Q: The target is the replicative DNA helicase from Bacillota.

Target sequence: MQYTDAEAALIGGLISTYFFQPAVSASLKDAYSRVLEHLHQNALTSSDLQQIRKAVNFLMPMCQANRQTQRELMGVNARTTALLNGSR

Starting nanobody, numbered sequentially: EVQLVESGGGVVQPGGSLRLSCAASGFILRFWPMYWYRQAAGIERELIARIALRDRKYYVDSVKGRFTISRDNSENTMYLQMNSLRAEDTGLYYCAKRDYFRPGRDGDIWGQGTLVTVSS

Computed backbone of the complex, before any changes:
């Protein structure tokens, strides 16, 4: 089981927008670079999934003016939970 | 702060070629799905090509085999190579990305466009 193409695009788009701004620490950029590479390679780990959940939960309030994005992020969170359960 | 700047349009003969560029700033192009649209006079903007994560590519049937979408992540630039151009390819060409923060289903950000004219 994987994220759908739409889910992966949303995750990648949001993370690359927020966690790669100049003010973001090099350490945090490096951590999310690895997550994005694993997403790109279709090779997410449980650690990556936990980091995706943290990112989505942090970013969801910032997307409140876009109800479509909020609905999609709720779907991503549900998928992340399913993937974590399946990866045990 | 997010900007997309298209370039490379011009006048060409039928059967000719053009390469359009879309220079991106304010985001890391590699990680975003990116789009090319075109708009002919008097009709709605049409999606013609998309490049998604893992460089997966989509084309509408009318351009498949003739157009190639690509990107150069070191230059933060997307391209549309257009070959075997036809009169019906004439129009204003836009690159676009989805804006997940602003309202709207499409929520897209795009530039001013670059004009392609195919005439004999």
């Amino acid at each position: 089981m994987q994220y759908t193409d739409a889910e992966a695009a949303l995750i990648g788009g949001l993370i690359s927008t927020y966690f790669f701004q100049p003010a973001v620490s090099a350490s945090l950029k490096d951590a999310y670079s690895r997550v994005l590479e694993h997403l790109h390679q279709n090779a997410l780990t449980s650690s990556d999934l936990q980091q995706i959940r943290k990112a989505v939960n942090f970013l969801m309030p910032m997307c409140q003016a876009n109800r479509q994005t909020q609905r999609e992020l709720m779907g991503v969170n549900a998928r992340t939970t399913a993937l974590l359960n399946g990866s045990r | 702060e997010v900007q997309l700047v298209e370039s490379g349009g011009g006048v060409v003969q039928p059967g000719g070629s053009l390469r359009l560029s879309c220079a991106a700033s304010g985001f890391i192009l590699r990680f975003w799905p990116m789009y090319w649209y075109r708009q002919a006079a008097g009709i709605e903007r049409e999606l013609i090509a998309r490049i998604a994560l893992r460089d997966r590519k989509y084309y509408v049937d009318s351009v498949k085999g003739r157009f190639t979408i690509s990107r150069d992540n070191s230059e933060n630039t997307m391209y549309l190579q257009m070959n075997s151009l036809r009169a019906e390819d004439t129009g204003l060409y836009y690159c676009a990305k989805r804006d997940y923060f602003r309202p709207g289903r499409d929520g897209d950000i795009w530039g001013q466009g670059t004009l392609v004219t195919v005439s004999s």

A: All structures and binding effects described here are computed predictions, not measurements.

Q: The first step swaps P103→L and R105→G in the binder's CDR3. What does that do to binding?

A: The start has no reliable pose, so the old contacts are unknown. The pair weakens predicted binding. The variant cannot be placed reliably either, leaving the cause unclear, and the start remains the reference.

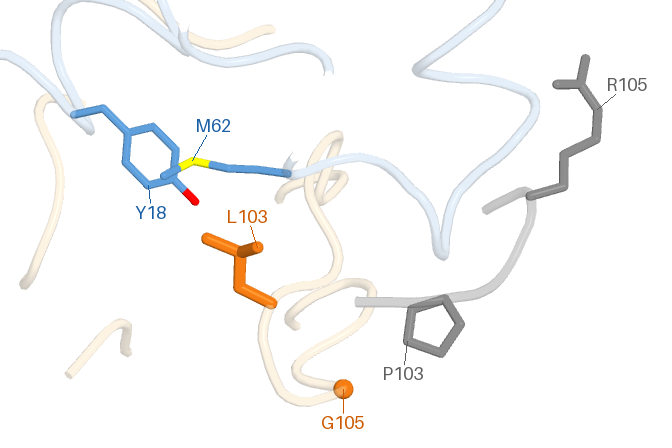
P103→L and R105→G near target Y18 and M62, with the old binder laid onto the new pose (old side chains gray, new orange, target blue). Each close-up shows one of several predicted models, with close polar atoms joined by dashes; the text follows the consensus of the predictions, so the two can differ.

Q: How does G104→S look, at another CDR3 position with unknown contacts?

A: Unremarkable, with predicted binding about unchanged. The serine only grazes target N66 and is not kept.

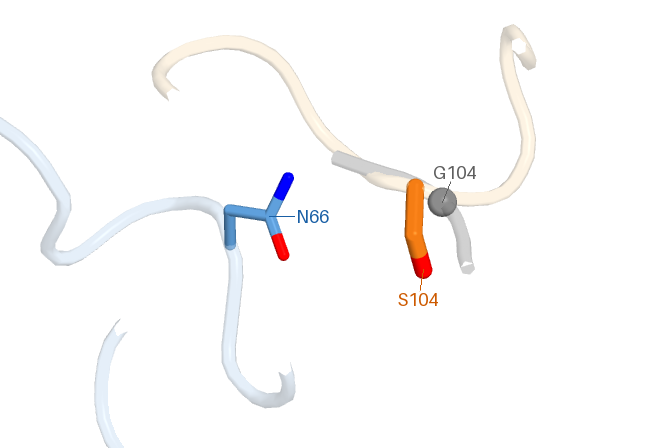
G104→S beside target N66.

Q: I'm worried that G26→P and F31→Y, in the still unplaced CDR1, might wreck binding. Should I be?

A: No, they are expected to enhance it, and this becomes the reference. P26 brushes target F20 and P22. Y31 rests against target G12, L36, E37 and H40 and hydrogen-bonds to E37. Its hydroxyl plausibly helps anchor the loop, though neither swap is tested alone.

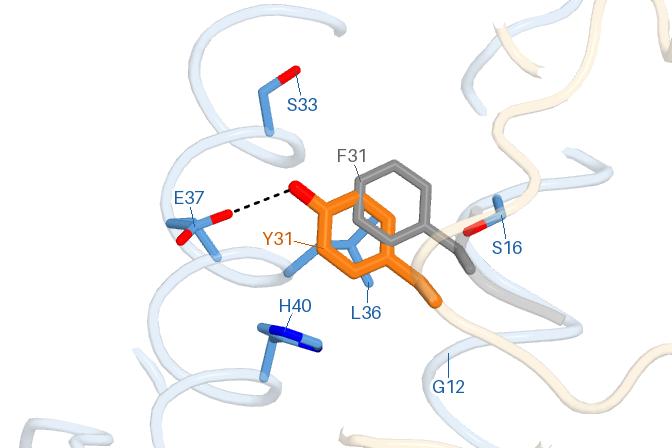
F31→Y among target G12, S16, S33, L36, E37 and H40.

Q: In CDR3, R98 hydrogen-bonds to target T69 and forms a salt bridge with E72. Would R98→S help or hurt?

A: Hurt badly, the predictions say, so it is dropped. The binder no longer has a dependable pose, probably because a short, neutral serine cannot replace the charge pair.

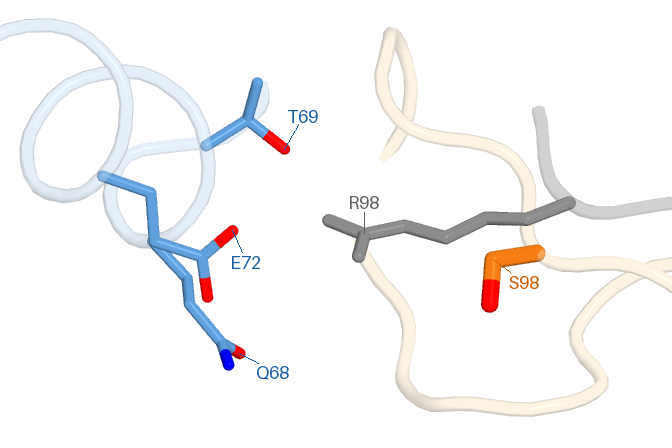
R98→S near target Q68, T69 and E72.

Q: CDR2's R54 bonds to the target backbone at L39 and H40 and touches H40 and N42. CDR3's Y100 lies against target L10, G13 and L14, its backbone bonding to N66 and T69. How do R54→L and Y100→F affect recognition?

A: Predicted recognition suffers greatly, with no clear pose, and the reference stands. Leucine cannot supply arginine's side-chain hydrogen bonds, but losing the tyrosine hydroxyl may also matter.

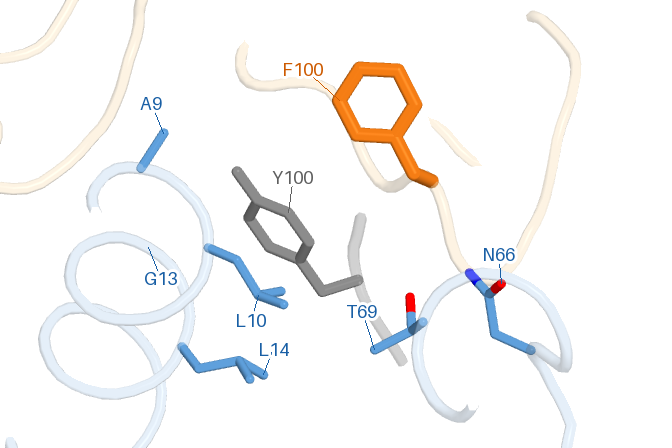
Y100→F, laid onto the earlier pose, with target A9, L10, G13, L14, N66 and T69.

Q: W32 in CDR1 presses against target G13, S16 and T17. What does W32→D do?

A: It greatly strengthens predicted binding and gives a new reference. D32 still touches target G13 and hydrogen-bonds to T17. Binder F27 and Y31 gain contact with target F20, and binder L53 with target L39, while binder I28, R30 and R54 lose some contacts. A small polar residue probably fits against this helix better than a bulky ring.

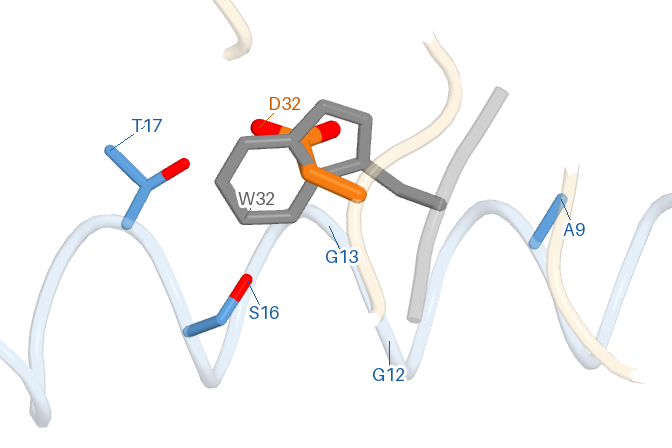
W32→D facing target A9, G12, G13, S16 and T17.

Q: CDR3's F101 nestles against target L14, M62 and C63. How does F101→Y look?

A: Poor; modelled binding deteriorates, so phenylalanine stays. Tyrosine touches the same three residues, which suggests that this greasy patch accommodates a hydroxyl poorly.

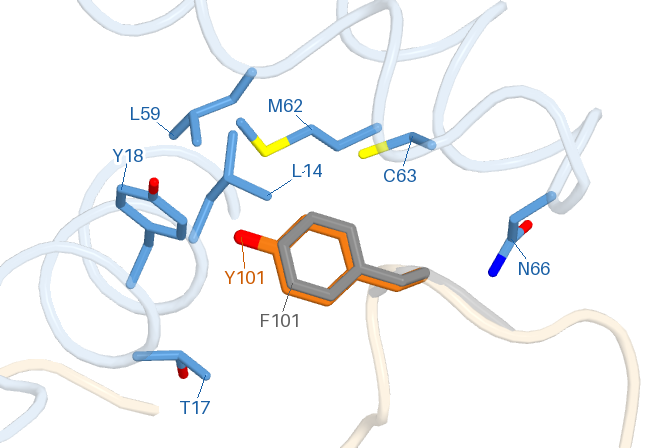
F101→Y among target L14, Y18, L59, M62 and C63.

Q: In CDR1, P26 touches target P22, and R30 forms a salt bridge with target E37. Should I worry about P26→I with R30→H?

A: Yes, binding is predicted to worsen, and neither is kept. I26 makes no lasting contact, while H30 leans on target H40 without the salt bridge. Either loss could be responsible.

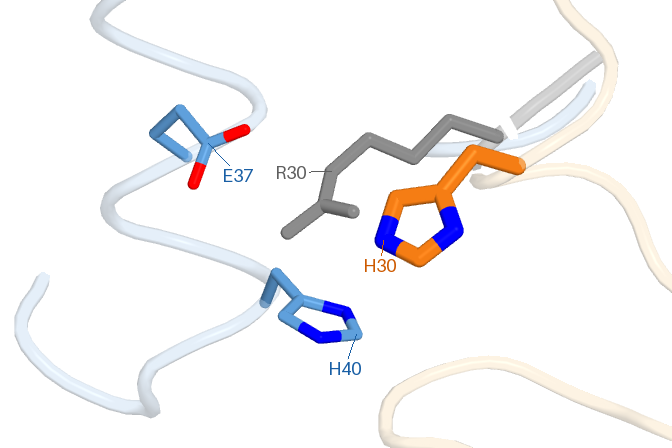
R30→H beside target E37 and H40.

Q: Binder D32 contacts target G13 and T17, and CDR2's L53 sits against target A8, L39 and H40. Would D32→Y with L53→I help or hurt?

A: Hurt, by a large predicted margin, so the reference holds. Y32 touches target G13 and S16 and still bonds to T17, while I53 trades target H40 for A9. Binder F27 and Y31 lose some packing. Renewed bulk at 32 may displace CDR1, though isoleucine's different branching could contribute.

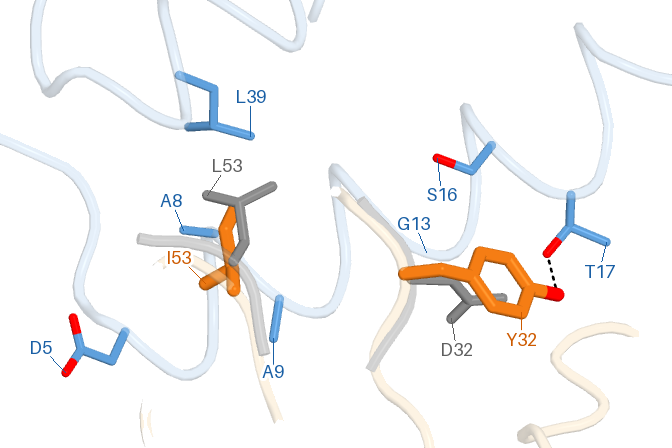
L53→I and D32→Y with target A8, A9, G13, S16, T17 and L39.

Q: Binder G104 has no stable contact in the present reference. Can you explain how G104→S affects recognition here?

A: Predicted recognition looks essentially the same. Serine hydrogen-bonds to target N66, perhaps merely replacing a bond to water, and the reference is unchanged.

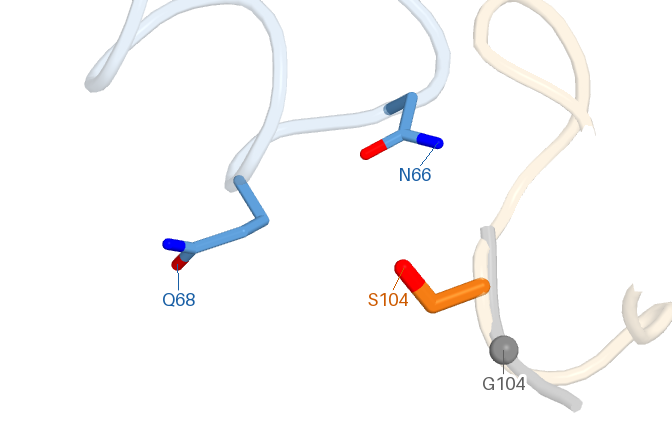
G104→S near target N66 and Q68.

Q: P33 in CDR1 rests on target A9. What does P33→T do when combined with G104→S?

A: The pair strengthens predicted binding and becomes the reference. T33 only skims target A9, and S104 bonds to target N66. Binder Y31 gains a backbone-to-backbone bond with target G13, and binder I28 takes over target F20 from F27 and Y31. Since G104→S alone changes little, P33→T seems necessary for the gain, possibly by freeing the loop from proline's rigidity.

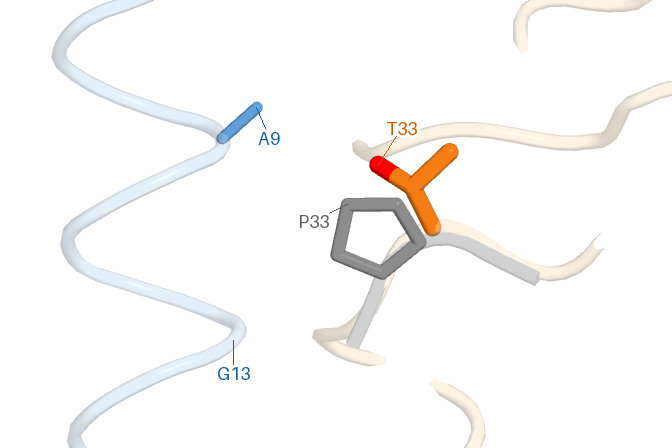
P33→T beside target A9 and G13.

Q: With binder T33 skimming target A9, and L53 against target A8, L39 and H40, how do T33→Y and L53→S look?

A: Very poor; predicted binding deteriorates sharply, and both are discarded. Y33 covers target A6 and A9, while S53 touches A9 and bonds to the target backbone at D5. Leucine's packing disappears, as does binder Y31's bond to target G13. Crowding at 33 and lost hydrophobic surface at 53 are both plausible causes.

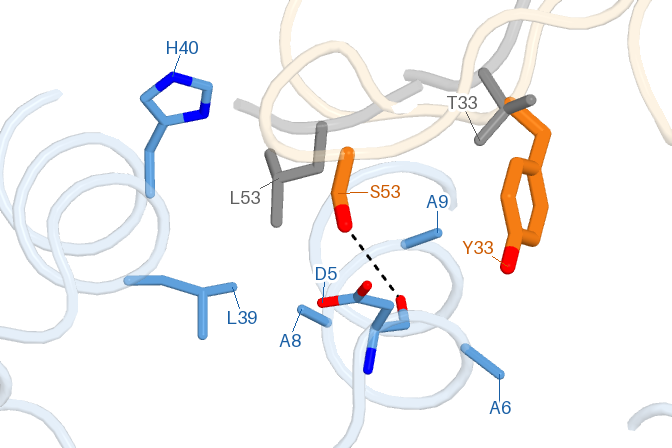
L53→S and T33→Y with target D5, A6, A8, A9, L39 and H40.

Q: Binder P26 now lies on target Q21 and P22, and L53 keeps its three partners. Might P26→S with L53→Y wreck binding?

A: Binding is expected to worsen, so the reference stays. S26 makes only glancing contacts. Y53 touches target A8 and A9 and bonds to the backbone of L39, a bond that binder R54 loses. Tyrosine may compete with its neighbour, although proline's lost packing could also count.

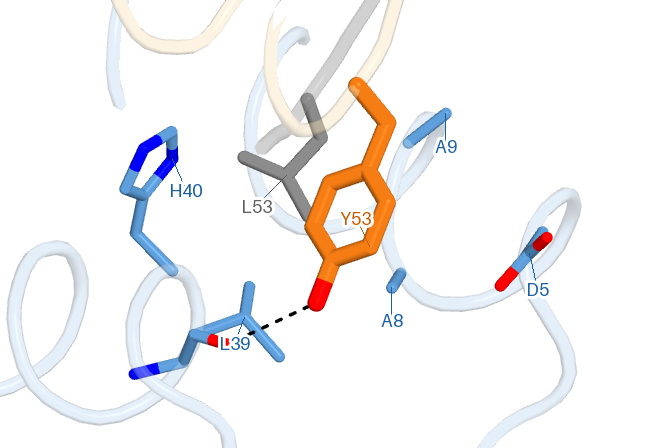
L53→Y among target D5, A8, A9, L39 and H40.

Q: CDR2's R56 forms a salt bridge with target D5. Would R56→H help or hurt?

A: Neither, really, in the predictions, and it is not adopted. Histidine hardly reaches D5, so that bridge appears dispensable.

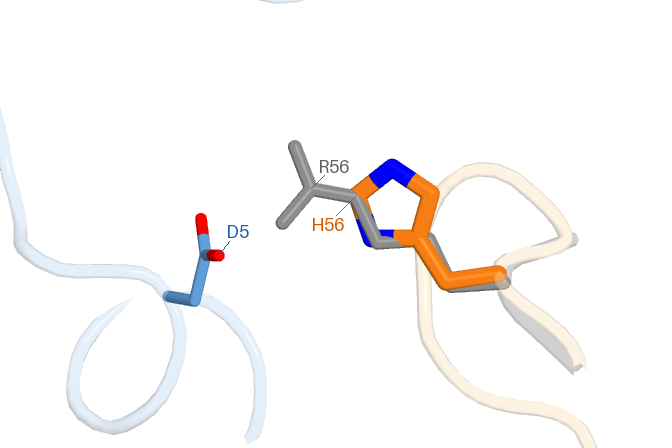
R56→H beside target D5.

Q: Binder D32 touches target G13, and R98 holds target T69 and E72. What happens to recognition with D32→H and R98→Q?

A: Modelled recognition suffers heavily, and the pair is rejected. H32 keeps the contact with target G13 and bonds to S16 and T17, but Q98 finds no steady partner. The lost salt bridge, perhaps with extra bulk at 32, likely outweighs the new bonds.

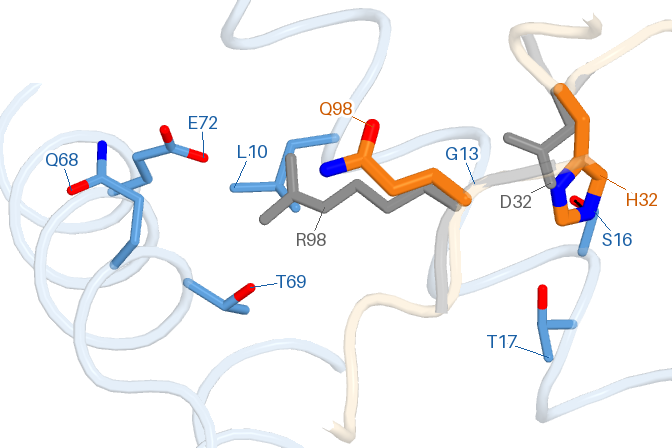
D32→H and R98→Q with target G13, S16, T17, T69 and E72.

Q: F27 in CDR1 leans on target T17. What does F27→S do?

A: Nothing notable; predicted binding holds steady, and the reference keeps phenylalanine. Serine still touches T17, and binder I28 gains backbone bonds to target S16, which may offset the missing ring.

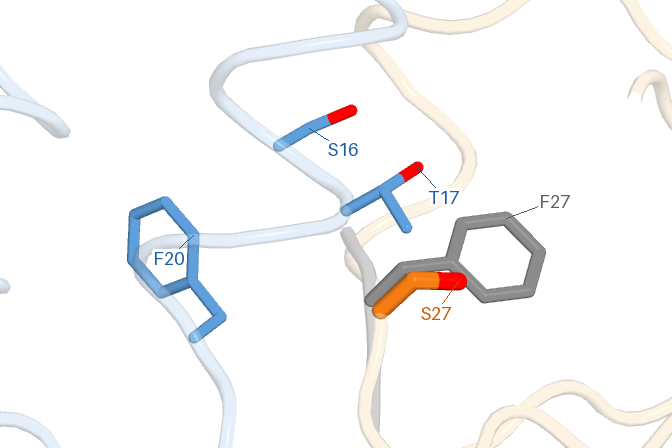
F27→S near target S16, T17 and F20.

Q: Binder R54 hydrogen-bonds to target L39, H40 and N42, lying against the latter two. How does R54→S look?

A: Very poor; computed binding falls steeply, so arginine stays. Serine has no persistent contact, and binder R30 and L53 lose packing against target H40 and A8, respectively. Arginine's reach and multiple hydrogen-bond donors probably secure the end of this target helix.

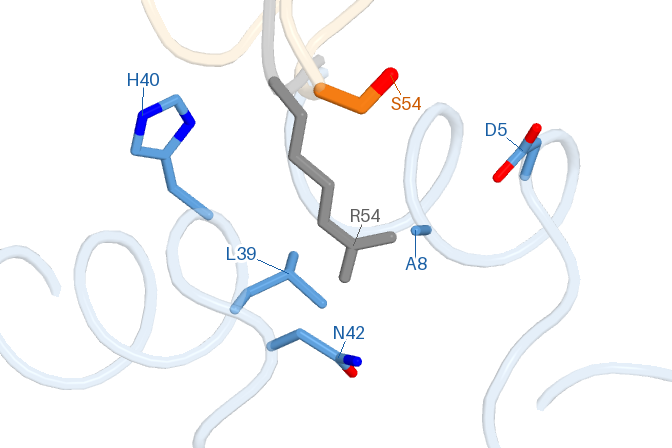
R54→S with target D5, A8, L39, H40 and N42.

Q: Binder R30 pairs with target E37 and both touches and hydrogen-bonds to H40. Should R30→K worry me?

A: No, it is predicted to leave binding about the same, and the reference stands. Lysine retains the salt bridge and packing, so the hydrogen bond seems to add little.

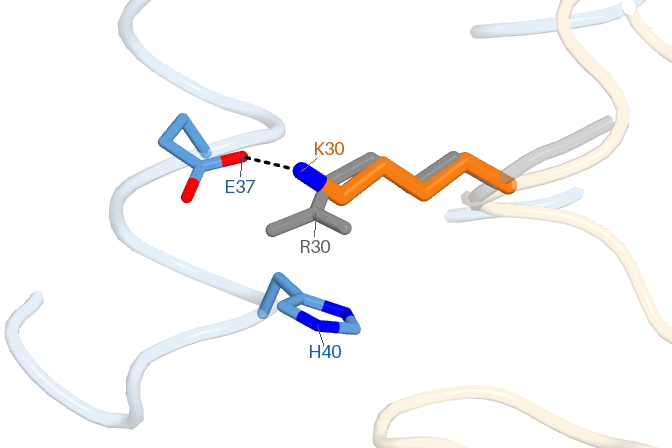
R30→K beside target E37 and H40.

Q: Would R98→T help or hurt, given that arginine's links to target T69 and E72?

A: Hurt, according to the predictions, so it is not kept. Threonine makes no stable contact, and binder Y100 loses its backbone bond to target T69. Like serine and glutamine, it presumably lacks the charge and reach to engage E72.

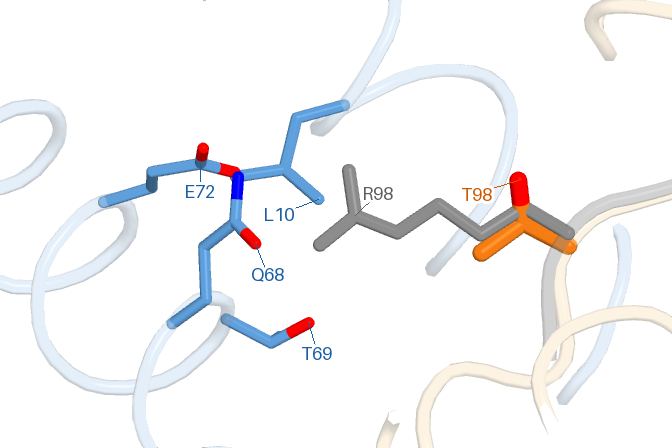
R98→T near target L10, Q68, T69 and E72.

Q: Which design comes out best overall?

A: The one carrying G26→P, F31→Y, W32→D, P33→T and G104→S. It has a confidently modelled interface and far better predicted binding than the start.

Its sequence: EVQLVESGGGVVQPGGSLRLSCAASPFILRYDTMYWYRQAAGIERELIARIALRDRKYYVDSVKGRFTISRDNSENTMYLQMNSLRAEDTGLYYCAKRDYFRPSRDGDIWGQGTLVTVSS

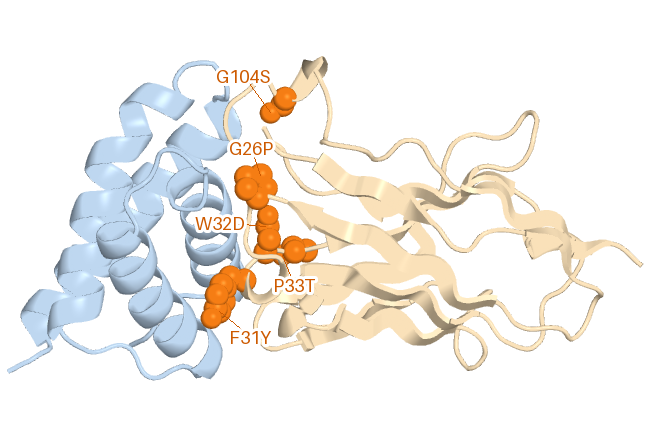
The whole complex, with the target pale blue, the binder pale orange and side chains that differ from the start as orange spheres.

Q: What does this target want from a binder?

A: The predictions favor two arginine anchors, each supported by single swaps: R54 at target L39, H40 and N42, and R98 at target T69 and E72. They also favor hydrophobic F101 against target L14, M62 and C63, with binder Y100 packed alongside, and a small polar residue, aspartate, at 32 facing target G13.

Combined swaps lend less certain support to binder P26, Y31, T33 and L53. Binder position 30 accepts arginine or lysine opposite target E37, while 27, 56 and 104 tolerate the single swaps tried.

The predictions argue against shortening or neutralising either anchor, putting a ring at 32, or adding a hydroxyl at 101. An extra hydrogen bond alone does not assure better predicted binding.